Side-chain swaps in a minibinder against the ferric uptake regulation protein

This site on the ferric uptake regulation protein asks a binder to deal with several kinds of chemistry at once. Lysines and arginines lie near acidic side chains on a mostly helical surface, with a methionine and tyrosines exposed among them.

The target sequence: MTDVDSVIKNVEQKCKKRGKPLTEKRKLVLSALIHSGKALSAYELVDYCKTEFDKQIQAMTVYRTLDFLEEQHLAHKLKVSNKFIACSHMQCSHEHGVPQFLICSKCNKIKEQIIEPSVIDGLQSNARKDGFTVTSPQLEITGVCDDCKE

The starting design, a 70-residue minibinder: GPPDDDAADDAADDAADNRAEALLQREEGARTPEDARRILRDEFPDYDEETERGRRFLRNFLDILRRLLQ

Predicted starting complex, target first:
């Protein structure tokens, strides 16, 4: 009995209405991302599903499933680490802001925040001064969370 | 959603994934991207690198291959 099951049911209903149903493997991988609260690689997801859910899933299937989850904006790929996180706003249909991902270098926990448009405008304006056009403004920021600072 | 649509798509994709995984685990399997393309063309009659589905299948196969070879 966890909040994970409630989130999955809500997302499943939204996906069904869009004609993009959450199959059992899609639910499994999404549940692993939500339940872990961490950035996980495809292989870490294979291990997580086996260890925490007693479910076997092949790496090829995890990759294919992650492709779907990204397309539906249910997961994000962290390009530098080649790891995946659950989208913290997957239940909210009105949120269109730019995500900022705060990654703890000690425990690997992820915090997703929506950046105020004025901050993004400033970053884009500075980039334009260098002749650079921002096409994907999501931010991956590494730091140390309060739990790990002690 | 309708279980028959979900089950049919997932089952076929799962079978292809399982076969690809078996090919990756063979001791004398793919060692280069060119080997991977040749194997996928030979082992999967419906494989087509010119489609988005085929490109993603290849990409996923190659990502696993690179990890196994490191």

All structures and outcomes here were computed, and none was checked by experiment. The binder met the target through its first and third helices. Each trial made one or two swaps in the working design, meaning the best design so far, and was compared with it.

The first trial was D17K. The binder's Asp17 lay against target Met60, Thr61 and Arg64, with a hydrogen bond to the threonine and a salt bridge to the arginine. The swap was predicted to destabilize the complex severely and was dropped. No reliable binding arrangement emerged, probably because lysine set a positive charge beside Arg64 and could not accept a hydrogen bond from Thr61.

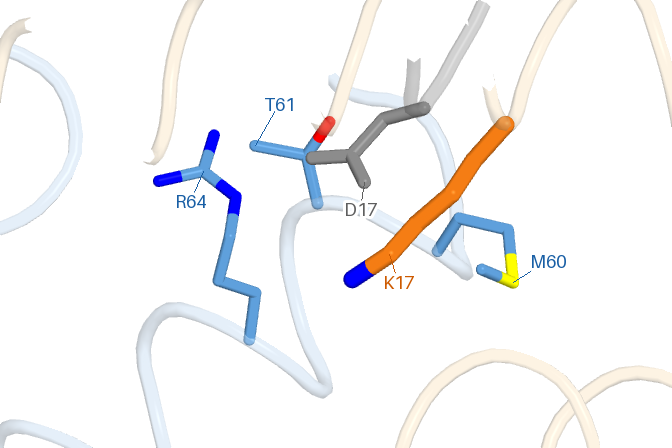
D17K laid onto the earlier pose, with the old side chain in gray, the new one in orange, and target Met60, Thr61 and Arg64 in blue. Dashes in these pictures mark polar contacts in a single prediction; the description keeps to bonds found in a majority of the models.

One helical turn along, E21Q replaced a binder glutamate that touched target Gln58 and hydrogen-bonded to the backbone of Met60. This variant was predicted to bind far worse, and its position on the target became uncertain. Glutamine is nearly the same size as glutamate, which suggests that the backbone contact depended on a charged acceptor.

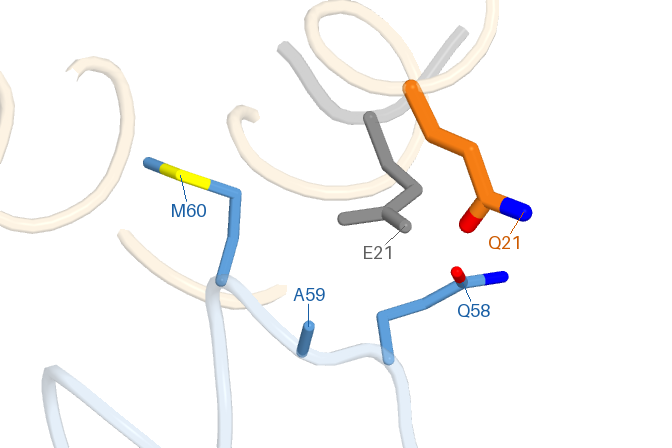
E21Q overlaid on the earlier pose, beside target Gln58, Ala59 and Met60.

The third trial combined D6Y and N60W. The binder's Asp6 rested on target Pro21, while its Asn60, in the third helix, touched target Met60 and Tyr63 and hydrogen-bonded to Asp67. The pair was predicted to be very harmful, and neither swap was kept. No dependable complex was found. Tryptophan may have been too bulky, but the tyrosine could also have been responsible.

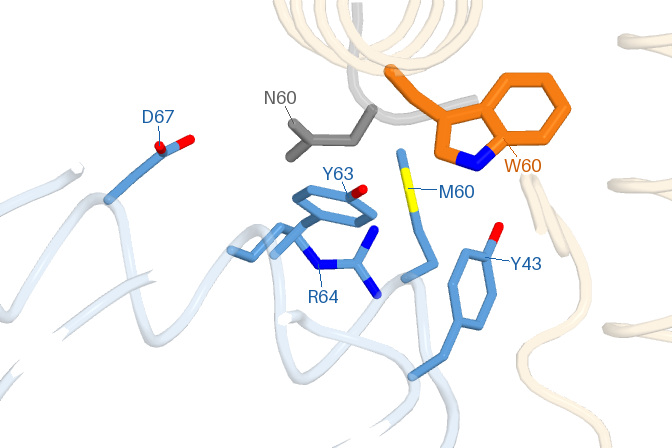
N60W among target Tyr43, Met60, Tyr63, Arg64 and Asp67.

Next, N18D and I64V were made together. The binder's Asn18 only grazed target Gln58, whereas its Ile64 sat against target Tyr43, Ala59, Met60 and Tyr63. The modelled interface improved, and both swaps entered the working design. Asp18 remained marginal, and Val64 kept the isoleucine's partners except Tyr43. Elsewhere, binder Asp10 gained a salt bridge to target Arg26, binder Asp13 lost its bridge to target Arg64, and binder Arg56 stopped packing against target Asp67. The smaller side chain may have let the helices settle differently, or the added charge may have suited the target's basic residues. Neither swap was tested alone.

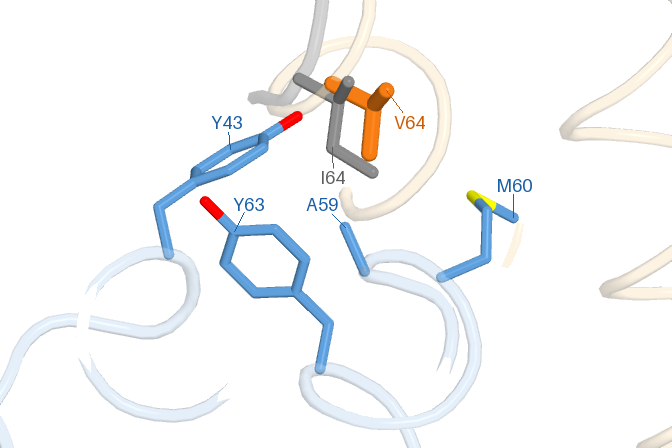
I64V with target Tyr43, Ala59, Met60 and Tyr63.

N60D changed the binder's Asn60, which now touched target Met60 and Tyr63 without its earlier hydrogen bond. The swap was predicted to be strongly deleterious, so asparagine stayed. The binder could no longer be placed with confidence. Since the shape hardly changed, likely causes are repulsion from target Asp67 and the cost of partly burying a charge.

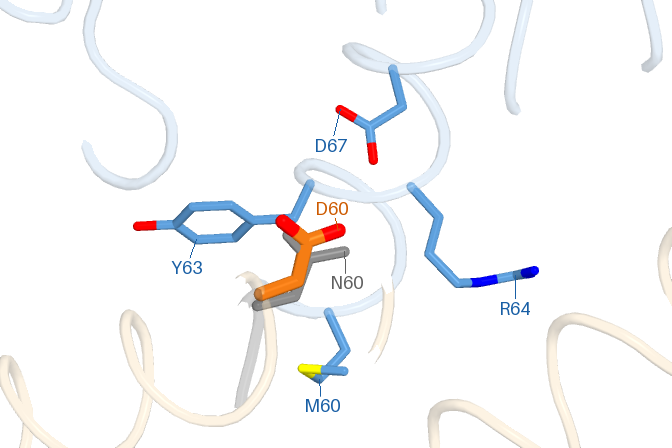
N60D near target Met60, Tyr63, Arg64 and Asp67.

In the first helix, D13G removed the side chain of binder Asp13, which still leaned on target Arg64. The variant was predicted to bind better and became the working design. Gly13 scarcely reached the arginine, but binder Glu21 gained a hydrogen bond to the backbone of target Ala59 and contact with Met60. Glycine usually costs helix stability, so perhaps removing an acid from a crowded row of acids allowed a closer fit that outweighed this cost.

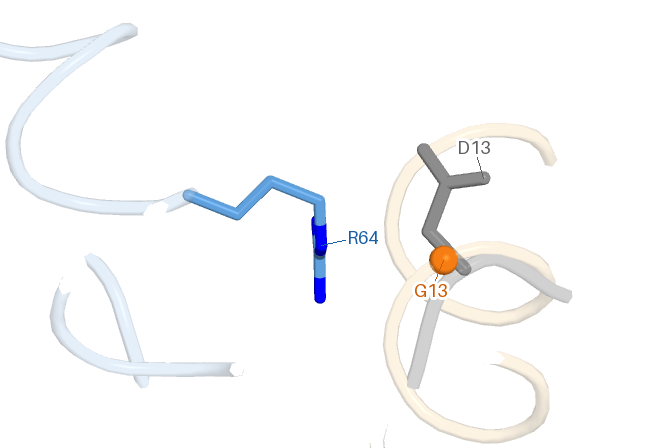
D13G beside target Arg64.

D63L altered the binder's Asp63, which lay against target Tyr63. It was predicted to stabilize the complex and was carried forward. Leu63 touched the same tyrosine, so no new partner accounts for the gain. A nonpolar side chain plausibly made a better neighbor for the aromatic ring, and leucine also favors a helix more than aspartate does.

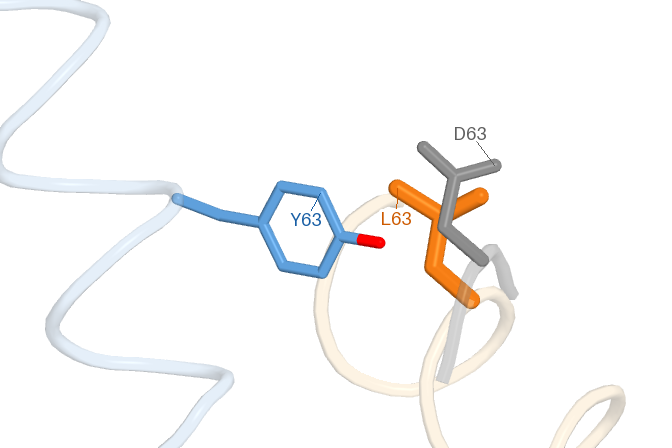
D63L beside target Tyr63.

The eighth trial paired D10E with E21F. Binder Asp10 touched target Thr23 and Arg26, hydrogen-bonding to the former and forming salt bridges with Arg26 and Arg64. Binder Glu21 lay against target Gln58 and Met60 and hydrogen-bonded to the backbone of Ala59 and Met60. The modelled interface deteriorated sharply, leaving no trustworthy arrangement, and both swaps were discarded. A phenylalanine side chain cannot make those backbone bonds, which fits the E21Q result, although the longer acid at position 10 may have contributed.

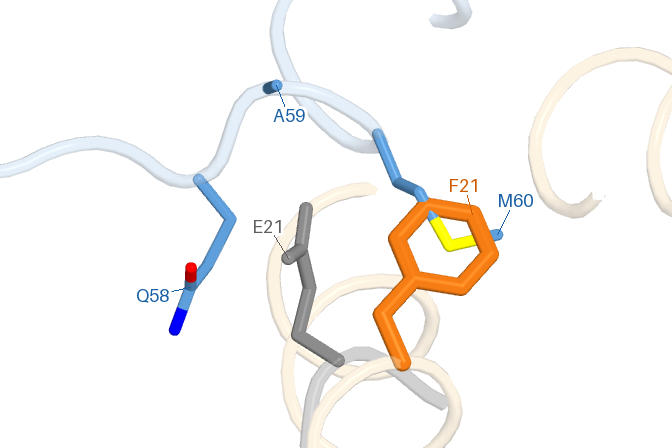
E21F superposed on the earlier pose, with target Gln58, Ala59 and Met60.

D14E lengthened the binder's Asp14, which touched target Lys25 and formed a salt bridge with Arg64. The change was predicted to be roughly neutral, and the working design kept aspartate. Glu14 still touched Lys25 and now paired its charge with that lysine instead, while binder Asp10 gained a backbone hydrogen bond with target Arg64. One salt bridge seems to have been traded for another of similar worth.

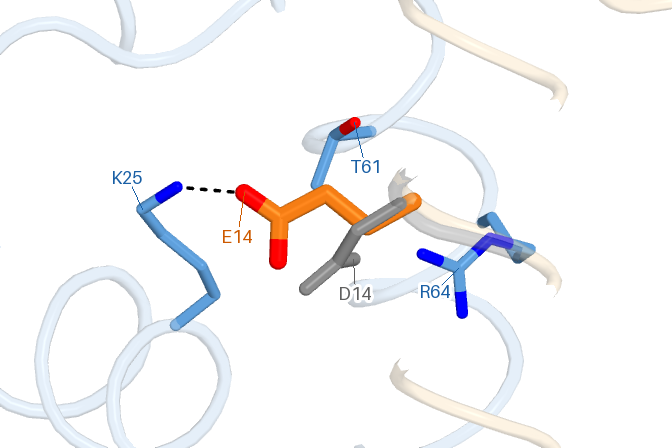
D14E with target Lys25, Thr61 and Arg64.

E21V returned to the binder glutamate that touched target Gln58 and Met60 and bonded to the backbone of Ala59 and Met60. The variant was predicted to bind much worse and was set aside. It had no well-defined place on the target. Valine, like glutamine and phenylalanine, lacks a carboxylate, and that shared loss is the simplest explanation for all three results.

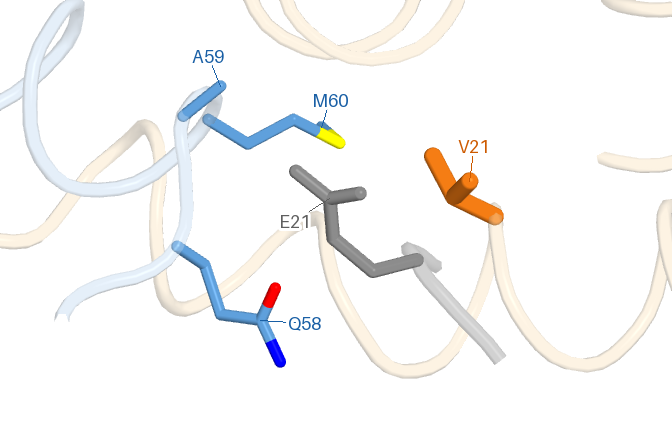
E21V laid onto the earlier pose, near target Gln58, Ala59 and Met60.

With L63P, proline replaced the binder leucine resting on target Tyr63. This was predicted to destabilize the complex greatly, and leucine was retained. No convincing docking remained. Proline lacks the backbone amide hydrogen that a helix needs, so it probably distorted the third helix and displaced neighboring interface residues.

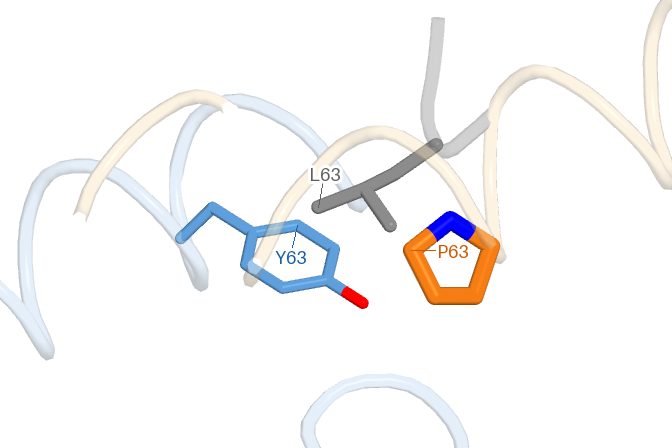
L63P next to target Tyr63.

P3D and R56Y came together in the twelfth trial. Binder Pro3 touched target Gly19, and binder Arg56 was again lying against target Asp67, with salt bridges to Asp67 and Glu71. The combination was predicted to be highly deleterious and was not adopted. The binder's placement became unreliable. Losing the positive charge opposite those acids is a plausible cause, though this trial could not separate the two swaps.

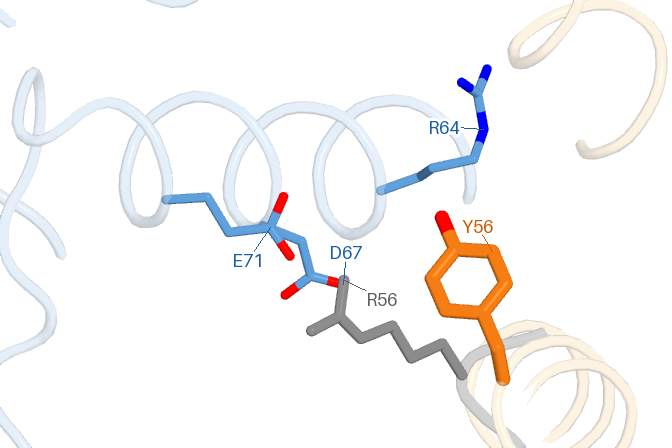
R56Y overlaid on the earlier pose, with target Arg64, Asp67 and Glu71.

V64K changed the binder's Val64, whose packing partner by then was target Met60 alone. The modelled interface deteriorated badly, so valine stayed. No credible bound arrangement was found. Isoleucine and valine had both been accommodated here, which suggests that a long, charged side chain was a poor match for this largely nonpolar spot.

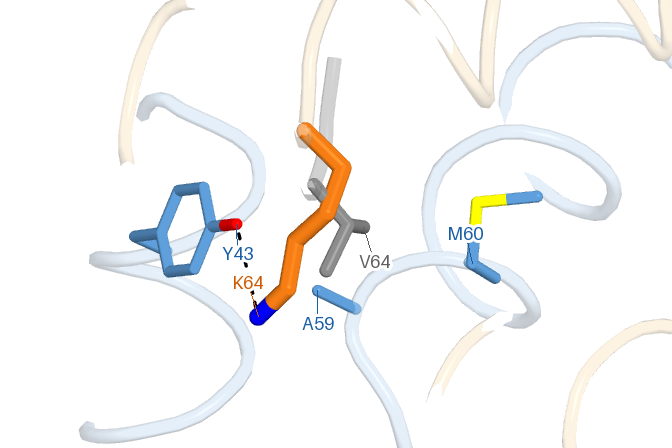
V64K among target Tyr43, Ala59 and Met60.

Near the binder's amino terminus, P3Q replaced the proline touching target Gly19. The swap was predicted to be harmless but brought no clear gain, and it was not carried forward. Gln3 reached target Lys16 and Pro21 as well as Gly19. These added contacts may have been too exposed or mobile to count for much.

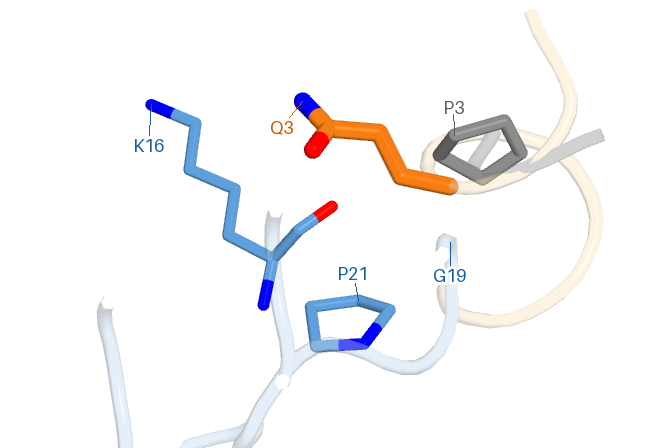
P3Q with target Lys16, Gly19 and Pro21.

R56L exchanged the binder arginine that touched target Asp67 and formed salt bridges with Asp67 and Glu71. It was predicted to be very harmful, and arginine remained. The complex could not be modelled with any certainty. With no second swap involved, this result supports the inference that the charge pairing mattered, since neither leucine nor tyrosine could supply it.

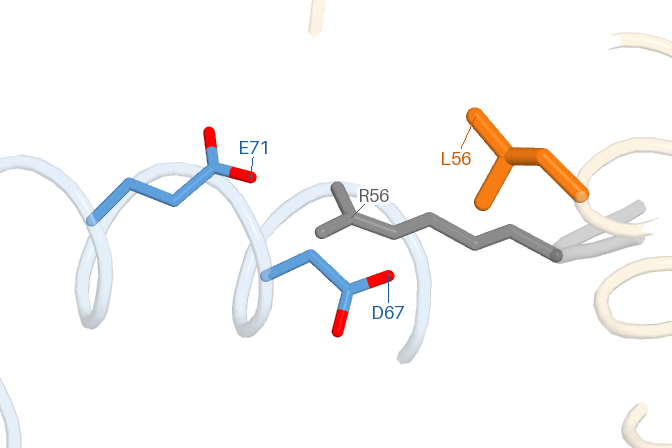
R56L superposed on the earlier pose, beside target Asp67 and Glu71.

P3L put leucine in place of binder Pro3, the neighbor of target Gly19. The variant was predicted to bind about as well as the working design, which stayed unchanged. Leu3 made no consistent contact with the target. Neither gaining contacts with glutamine nor losing them with leucine mattered much, so this position appears to contribute little.

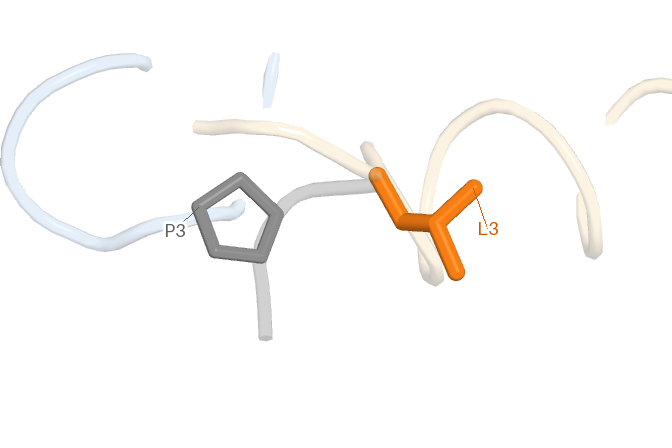
P3L with the old binder laid onto the new pose and no target residue close enough to be drawn.

N60I placed isoleucine where the binder's Asn60 met target Met60 and Tyr63. The swap was predicted to destabilize the complex heavily and was rejected. It left no reliable structure from which to read a cause. Together with the aspartate result and the less conclusive tryptophan trial, it suggests that this position needed a side chain at once small, polar and uncharged.

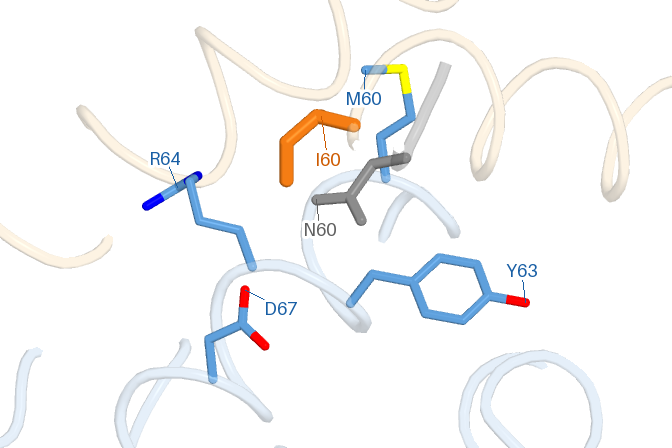
N60I laid onto the earlier pose, among target Met60, Tyr63, Arg64 and Asp67.

The best design overall was the one reached in the seventh trial, carrying D13G, N18D, D63L and I64V. It was predicted to bind far better than the starting design, and its interface was modelled with confidence.

Its sequence: GPPDDDAADDAAGDAADDRAEALLQREEGARTPEDARRILRDEFPDYDEETERGRRFLRNFLLVLRRLLQ

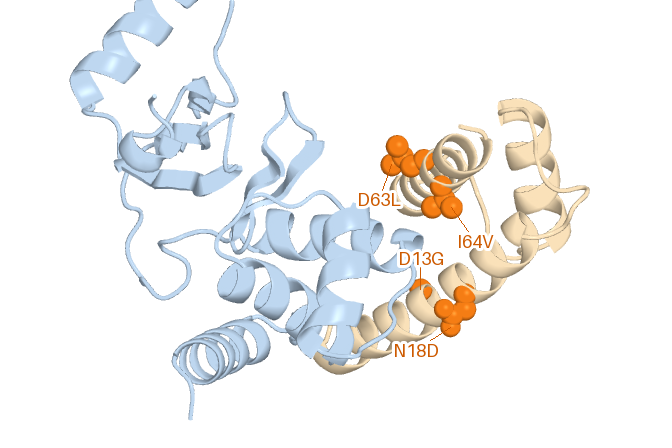
The whole final complex, with the target in pale blue, the binder in pale orange, and the side chains that differ from the start as orange spheres.

For this target, the predictions favored a binder that surrounded the target's Met60 and matched the charges on either side. On the first helix, that meant acids at positions 6, 10, 14 and 17 facing target Lys25, Arg26 and Arg64. Binder Asp17 did not tolerate charge reversal, position 14 accepted either acid, and positions 6 and 10 were never changed alone. Binder Glu21 appeared to need its carboxylate for the backbone of target Ala59 and Met60. Not every acid was useful, however, as position 13 did better with glycine.

On the third helix, the predictions favored arginine at 56 opposite target Asp67 and Glu71, a small neutral amide at 60, leucine at 63 against target Tyr63, and a compact nonpolar residue at 64 against target Met60. The gain seen with Val64 could not be separated from that of Asp18. Binder Ala20, Phe57 and Phe61 completed the packing around the methionine but went untested, and position 3 offered little to gain. The predictions argued against removing the charges at binder positions 17, 21 and 56, putting an acid or a larger hydrophobic group at 60, placing lysine at 64, or interrupting the third helix with proline.